# Shaping a nanobody interface against a KTSC domain-containing protein

The target is a bacterial KTSC domain-containing protein.

Target sequence: MARQPVHSHALAAIGYSKRLHALEVEFISGAIYRYSNVPPQVYRDFLSAASKAQFYDANVRGHFPSVHVKPPRT

Starting nanobody, numbered sequentially along the chain: QLQLVESGGGLVQAGGSMRLSCAASGSTDIGQQGWHRQAPGKQRELVAAISGGYALYDDSVKGRFTISRDNTKNTVYLQMNSLKVEDTAVYYCARTDWANGRNFYWGQGTQVTVSS

Predicted starting complex, target first:
Amino acid sequence: MARQPVHSHALAAIGYSKRLHALEVEFISGAIYRYSNVPPQVYRDFLSAASKAQFYDANVRGHFPSVHVKPPRT
Amino acid sequence: QLQLVESGGGLVQAGGSMRLSCAASGSTDIGQQGWHRQAPGKQRELVAAISGGYALYDDSVKGRFTISRDNTKNTVYLQMNSLKVEDTAVYYCARTDWANGRNFYWGQGTQVTVSS
Repeated sequence: MARQPVHSHALAAIGYSKRLHALEVEFISGAIYRYSNVPPQVYRDFLSAASKAQFYDANVRGHFPSVHVKPPRT
Repeated sequence: QLQLVESGGGLVQAGGSMRLSCAASGSTDIGQQGWHRQAPGKQRELVAAISGGYALYDDSVKGRFTISRDNTKNTVYLQMNSLKVEDTAVYYCARTDWANGRNFYWGQGTQVTVSS
């Protein structure tokens, strides 16, 4: 899944698949999480949010089924 | 411990309406809440889900089904209109619980049968 870079001290990039309703979040640490059952509007609002980290914590983290795609770098 | 109890299923004629309810007891942690269905011989599939102010619908039910939540009752509803025979399935209420390691909780299921 293609991810685009974002301006944040905690998040490095986010990407979305309309076909799969899947959101990927890449952290500065290198960790990558994939979220399923994500409405497209969440991604659009995520991209336009003033604080990506605050949006993630309020609207994404804990809101959707997730898998850990890549662990953080040690 | 989170428990989910479905109600509202049954038999309905095509073109009719039915409302399913899912009452949650126990934890009030945030997470996605929704409905899945499983028809005989098919995989369980997402029908509708809601989290925060965002809802997601399977294309086959858009415009016919509406998911909503009553936070004061900790209950999620699925309003099903213009029912089709193809909507016949066992409907499962579901919730994720991130606070306890991304668990996916399921109700017992309620049968919805749409007759022609």

Every effect described here rests on how a predicted interface scores, so structures and outcomes alike are computed rather than measured.

## The CDR loops around target H63 and P65

The first step makes the binder mutations I30->T and S51->L. In CDR1, I30 only grazes target G62, while S51 in CDR2 hydrogen-bonds to target H63. Predicted binding is reduced, so the starting design remains the parent, the best design so far, on which each step builds. The variant cannot be placed with confidence. Leucine is larger than serine and lacks its hydroxyl, though either mutation could be responsible.

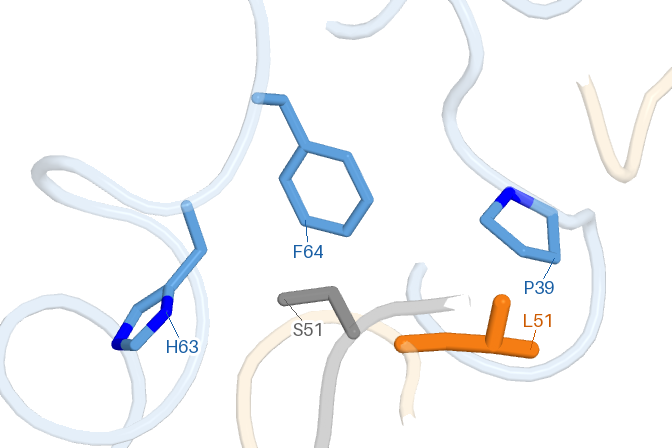
S51->L beside target P39, H63 and F64, with the old side chain gray, the new one orange and target residues blue. Throughout, dashed lines are the polar contacts of just the one model drawn; the description keeps to bonds found in a majority of the models.

Next come Y54->E and F104->G. Binder Y54 lies against target helix residues Q41, V42 and D45 and hydrogen-bonds to D45, while F104 in CDR3 rests on target P65. The modelled interaction gets weaker, and no reliable pose emerges. Both aromatic rings are gone, and glutamate would bring a negative charge near the acidic D45, so each change is a plausible cause.

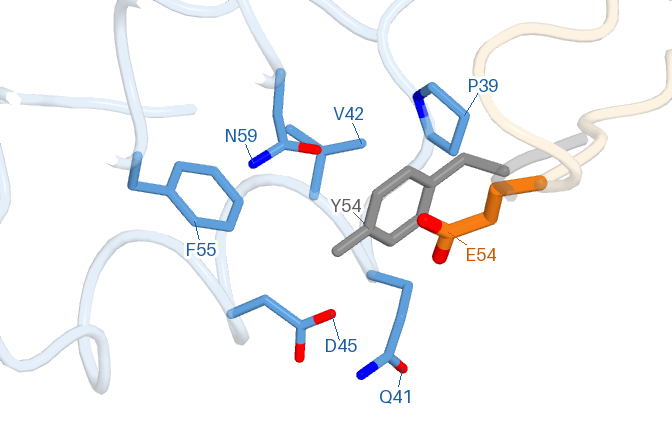
Y54->E, overlaid on the parent's pose, near target Q41, V42 and D45.

G52->Q and T96->E alter a binder glycine that brushes target H63 and a threonine that sits against target P65. The calculation disfavors the pair and leaves the binding mode uncertain. Longer polar side chains may be hard to fit beside this target loop.

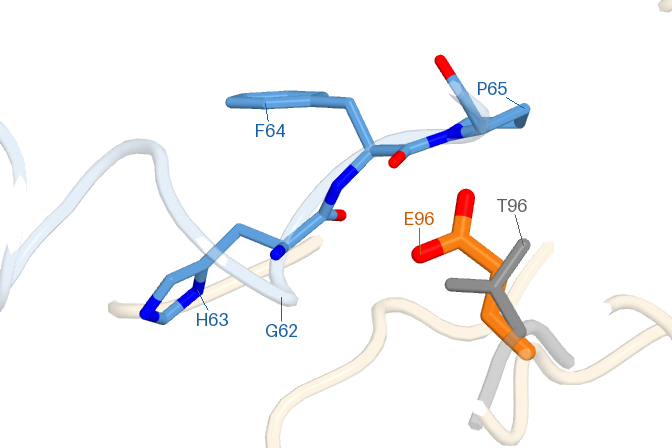
T96->E, overlaid on the parent's pose, beside target G62 through P65.

S51->A, made alone, removes the binder hydroxyl that bonds to target H63. It is inferior by the score, with no dependable pose. Since alanine adds no bulk, the hydroxyl itself probably matters.

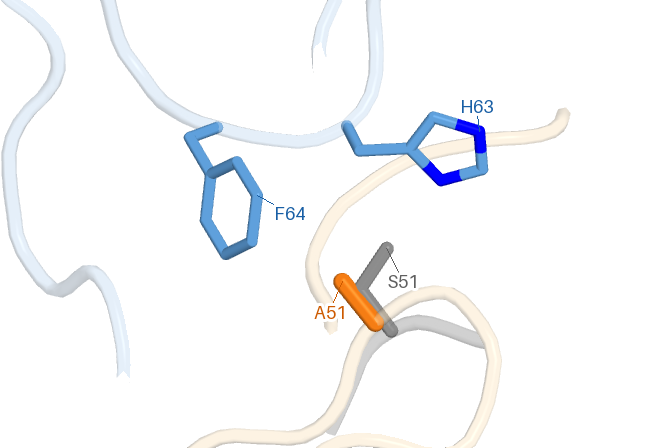
S51->A next to target H63 and F64.

## CDR3 near target S66

G101->P changes a CDR3 residue that has no consistent contact with the target. Predicted binding is improved, and this variant becomes the parent. The proline only skims target P65 and S66, so direct contact explains little. Glycine is very flexible whereas proline restricts the backbone, which may help hold CDR3 in a suitable shape.

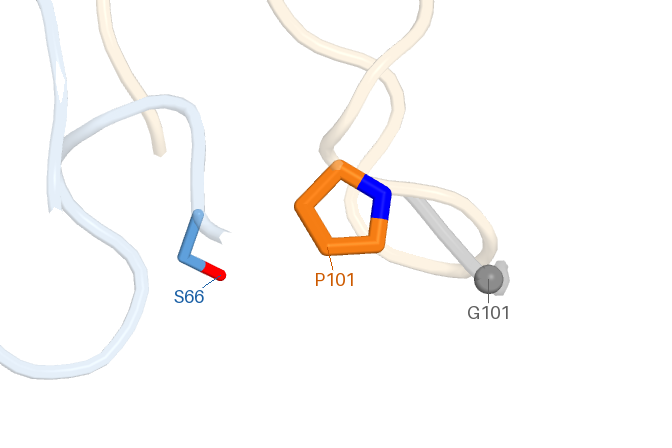
G101->P near target S66, with the earlier binder overlaid on the variant's pose.

## From target N37 to the neighboring helix

The following step combines L56->E with R102->K. Binder L56 nestles against target H21, N37 and P39, and in this parent binder R102 leans on target V67. The modelled interaction gets much weaker, and the complex is poorly defined. A charge may be costly where leucine covered the target, but the lysine's share is unknown.

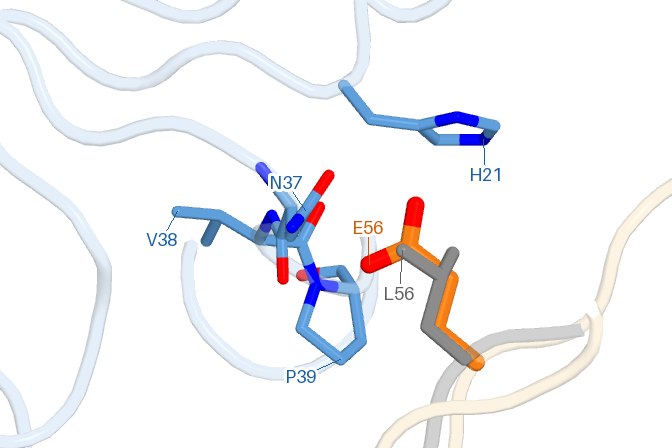
L56->E, overlaid on the parent's pose, by target H21, N37 and P39.

S51->Y replaces the binder serine, which now hydrogen-bonds to both the backbone and side chain of target H63. It is strongly disfavored by the calculation. No trustworthy pose is available, but the leucine, alanine and tyrosine results together suggest a site suited to a small hydrogen-bonding group.

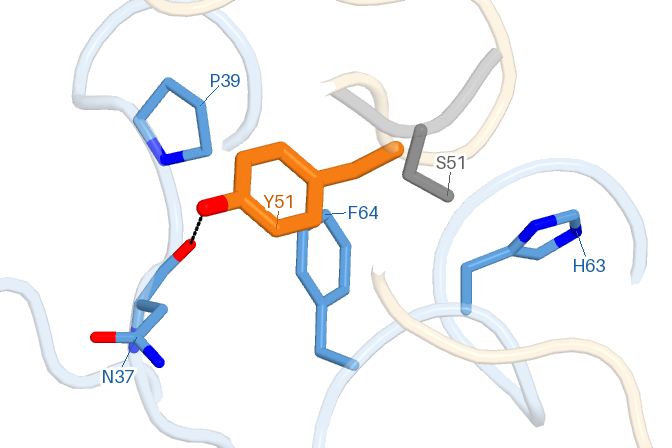
S51->Y among target N37, P39, H63 and F64.

G31->Y and Q32->W put aromatic rings into CDR1. Binder G31 lightly touches target G62 and H63. Binder Q32 hydrogen-bonds to the backbone and side chain of target N37, pairs backbone to backbone with H63, and contacts F64. Predicted binding is greatly reduced, with no settled placement. The rings may crowd the interface, and tryptophan cannot reproduce the bonding of glutamine's amide.

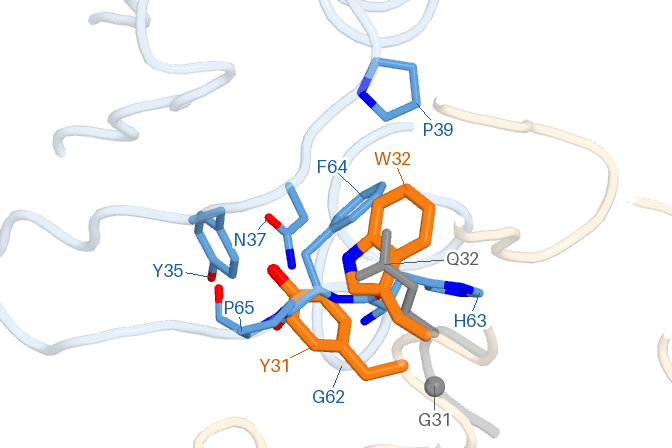
G31->Y and Q32->W, overlaid on the parent's pose, near target N37 and G62 through P65.

Y54->R and F104->Y revisit the binder's aromatic contacts. Y54 lies along target P39, Q41, V42 and D45, bonding to D45, and F104 meets target P65. The result is far inferior by the score, and its pose is uncertain. Arginine could in principle pair with D45, but may be a poor substitute for the ring's packing. The added hydroxyl at binder position 104 could also contribute.

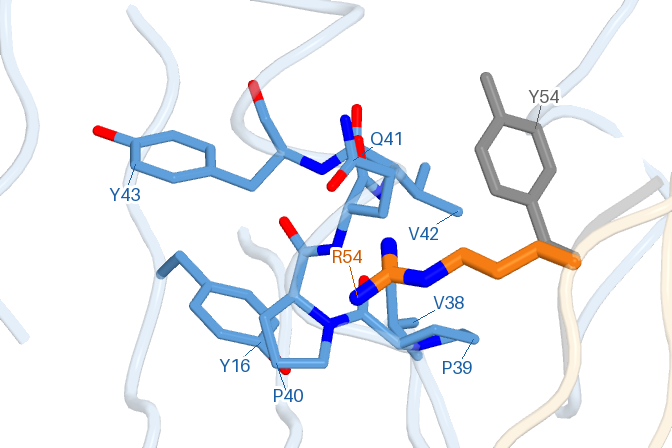
Y54->R, overlaid on the parent's pose, near target P39, Q41 and V42.

## The target loop at R61 and G62

G53->K and W98->R change a CDR2 glycine with no stable target contact and a CDR3 tryptophan that rests on target G62. The modelled interaction gets much stronger, and both mutations pass into the parent.

Binder R98 hydrogen-bonds to the backbone of target R61 and to H63, and lies against G62 and H63. Nearby, binder S51 gives up its bond to the H63 side chain and gains contact with target F64. Arginine's wider reach along the loop is a tempting explanation, but K53, though it makes no lasting contact, could affect the shape of CDR2.

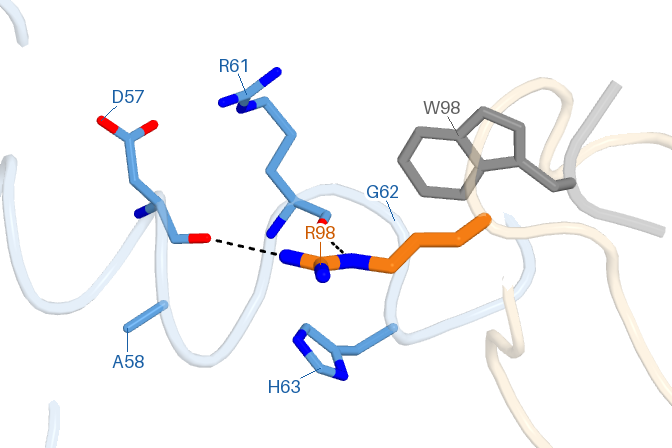
W98->R beside target R61, G62 and H63.

## The surface around target N37 and P39

L56->I and P101->V bring in beta-branched side chains. Binder L56 covers target H21, N37 and P39, while P101 grazes target F64, P65 and S66. The calculation heavily disfavors the pair. Isoleucine keeps leucine's partners, valine reaches target G62, and binder T96 loses target P65. These modest shifts hardly explain so large a drop; losing proline's rigidity may be part of it.

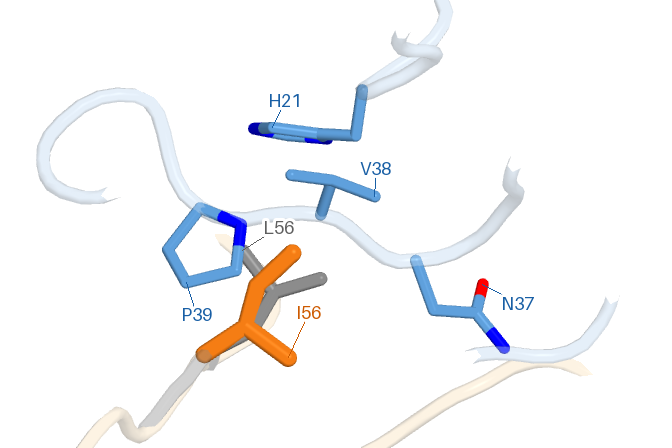
L56->I against target H21, N37 and P39.

Q32->L replaces the binder glutamine, which in this parent hydrogen-bonds to target N37 and touches P65. Predicted binding is reduced. Leucine contacts target N37, F64 and P65 and makes a backbone bond with H63, but the bonds to N37 are gone. Elsewhere, binder S51 switches from the backbone of target H63 to its side chain, binder Y54 and P101 gain packing, and binder T96 loses it. The added packing apparently cannot make up for the amide.

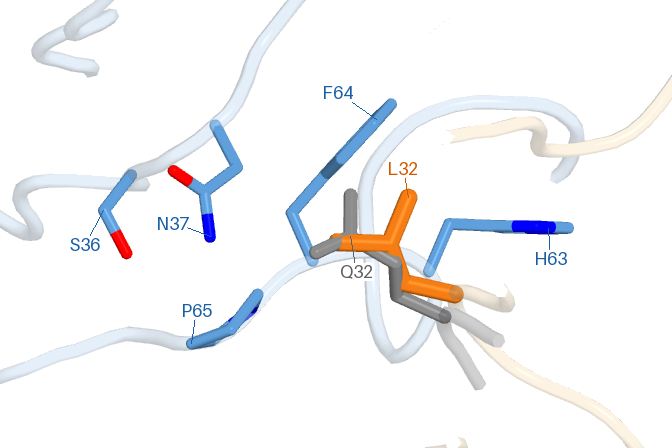
Q32->L among target N37, H63, F64 and P65.

Y54->R returns, this time with L56->Y. Binder Y54 spans target Q41, V42, D45 and N59, bonding to D45, and L56 sits on target H21, N37 and P39. The modelled interaction becomes far weaker, with no convincing pose. Changing these neighbors together probably disrupts the fit of CDR2.

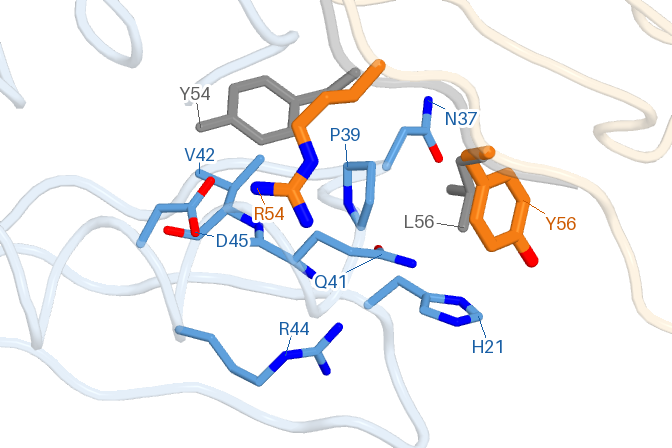
Y54->R and L56->Y, overlaid on the parent's pose, near target H21, P39 and D45.

Q32->M puts a flexible, nonpolar chain where the binder glutamine bonds to target N37 and touches P65. By the score it is markedly inferior. Methionine lies against target F64 and P65 and makes a backbone bond with H63, while binder S51 again shifts to the H63 side chain. Unlike leucine, methionine does not even pack against N37, which may explain the larger loss.

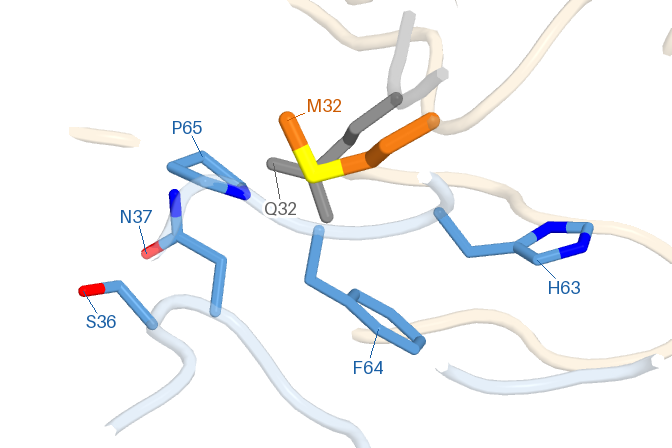
Q32->M near target N37, H63, F64 and P65.

## Target R61 to H63 and the adjoining contacts

A55->T and R98->Y come next. Binder A55 just brushes target P39, while R98 bonds to the target's R61 backbone and H63 and rests on G62 and H63. The calculation favors this variant, which becomes the parent. T55 remains at the fringe of P39, and Y98 lies across R61, G62 and H63 without arginine's hydrogen bonds. A neutral ring may suit a surface bearing the positive R61, although a contribution from threonine cannot be excluded.

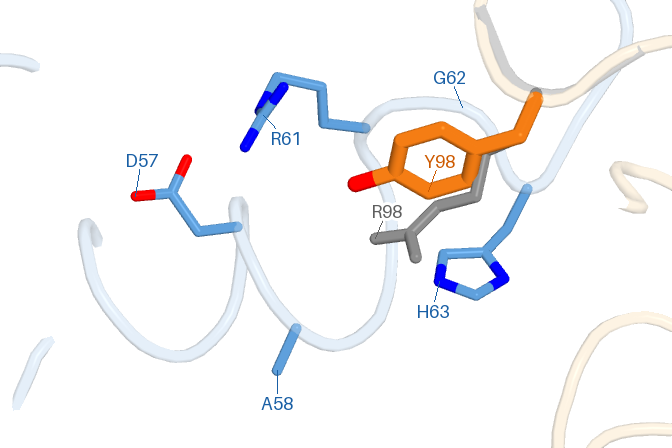
R98->Y alongside target R61, G62 and H63.

Q32->E and Y98->Q change the binder amide bonded to target N37 and the ring covering target R61 through H63. Predicted binding is sharply reduced. E32 touches target N37 and P65 and makes a backbone bond with H63, but no longer hydrogen-bonds to N37. Q98 reaches only target G62. Glutamate's charged side chain cannot donate a hydrogen bond, and glutamine offers less surface than tyrosine, so both may cost something.

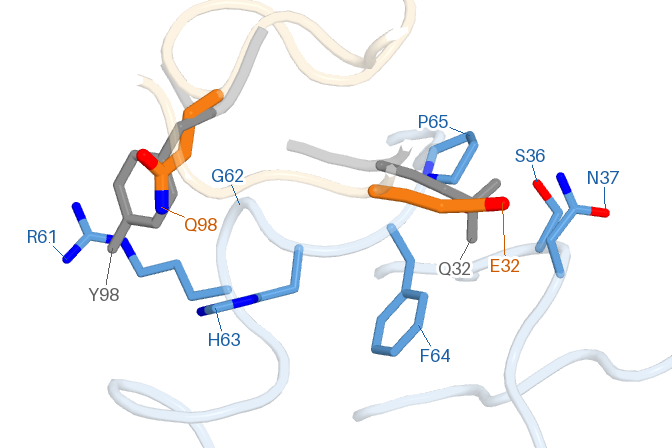
Q32->E and Y98->Q with target N37 and R61 through P65.

Q32->W and Y98->R act on those same contacts with target N37 and R61 through H63. The variant scores as far inferior. W32 lies against target N37, F64 and P65 without hydrogen bonds, R98 bonds only to target H63, and binder Y54 slips off target N59. The loss again fits a need for the amide at position 32, though the change at 98 confounds it.

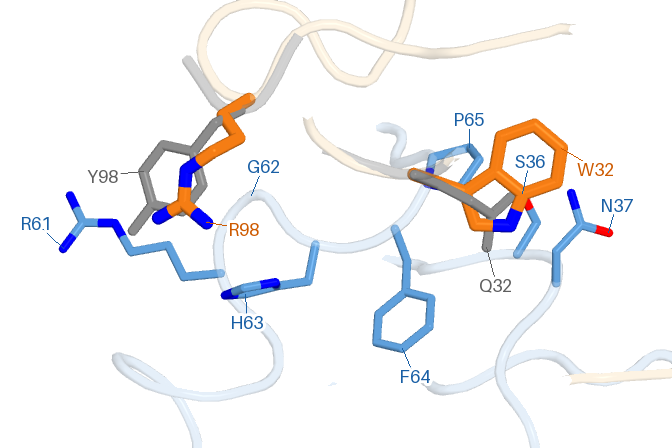
Q32->W and Y98->R with target N37 and R61 through P65.

S51->A is then paired with Y98->R. Binder S51 bonds to the backbone of target H63 and contacts H63 and F64, while Y98 covers target R61 through H63. The modelled interaction weakens greatly. A51 retains only the F64 contact, and R98 bonds to the R61 backbone and touches G62 and H63. Alanine alone was disfavored earlier, so the missing hydroxyl probably accounts for part of this.

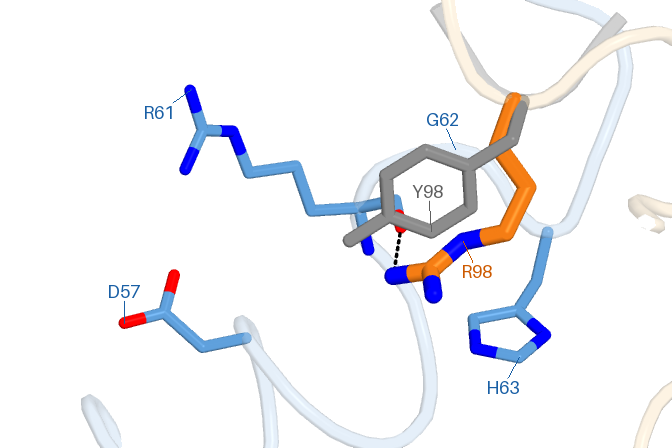
Y98->R near target D57, R61, G62 and H63.

L56->F and P101->S alter the binder leucine on target H21, N37 and P39 and the proline that now rests on target G62. Predicted binding is much reduced. Phenylalanine keeps the same partners, serine makes no consistent contact, and binder Q32 loses its bond to the backbone of target N37. The larger ring may disturb the fit around N37, or serine may loosen CDR3.

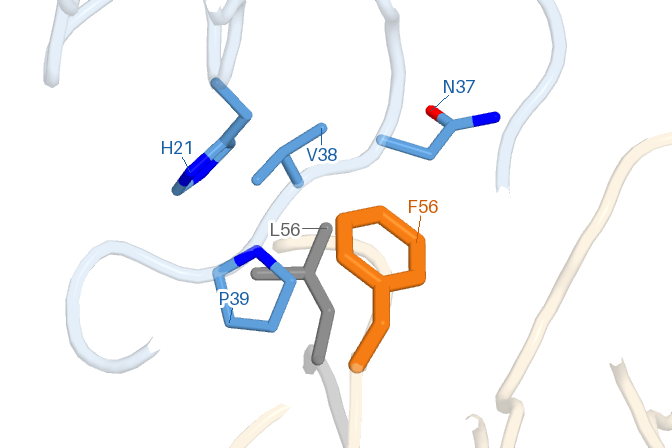
L56->F against target H21, N37 and P39.

## The interface as a whole

The best design overall carries G53->K, A55->T, W98->Y and G101->P. It is far superior to the start by the score, and its interface is predicted with confidence.

Its sequence: QLQLVESGGGLVQAGGSMRLSCAASGSTDIGQQGWHRQAPGKQRELVAAISGKYTLYDDSVKGRFTISRDNTKNTVYLQMNSLKVEDTAVYYCARTDYANPRNFYWGQGTQVTVSS

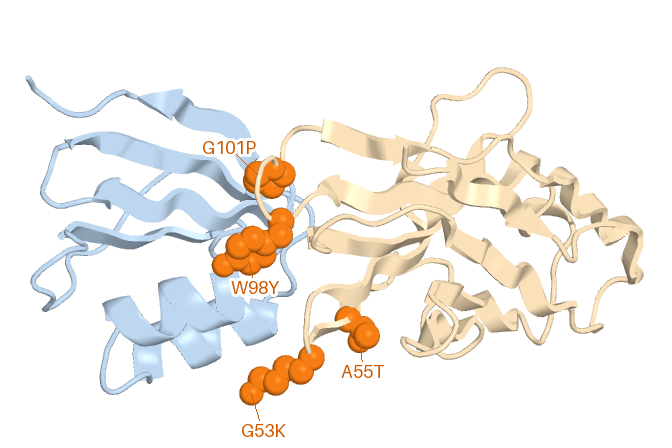
The whole final complex, with the target pale blue, the binder pale orange and side chains that differ from the start as orange spheres.

The predictions favor a binder with precise polar contacts surrounded by packing. The clearest preferences, supported by single mutations, are glutamine at 32, whose amide bonds to target N37, serine at 51, whose small hydroxyl fits beside target H63, and proline at 101, which probably steadies CDR3.

The other preferences come from paired mutations and are less certain. The calculation favors tyrosine at 54 against the target helix and D45, leucine at 56 on target H21, N37 and P39, and tyrosine at 98 across target R61 through H63, with binder T96 and F104 kept against target P65. Binder K53 and T55 accompany predicted gains but have no clear contact role.

The predictions argue against nonpolar or acidic replacements at 32, added bulk or a missing hydroxyl at 51, and, more tentatively, charges at 54, 56 or 96 and a differently shaped side chain at 56. Against this target, they favor keeping the hydrogen bonds to N37 and H63 over trading them for extra packing.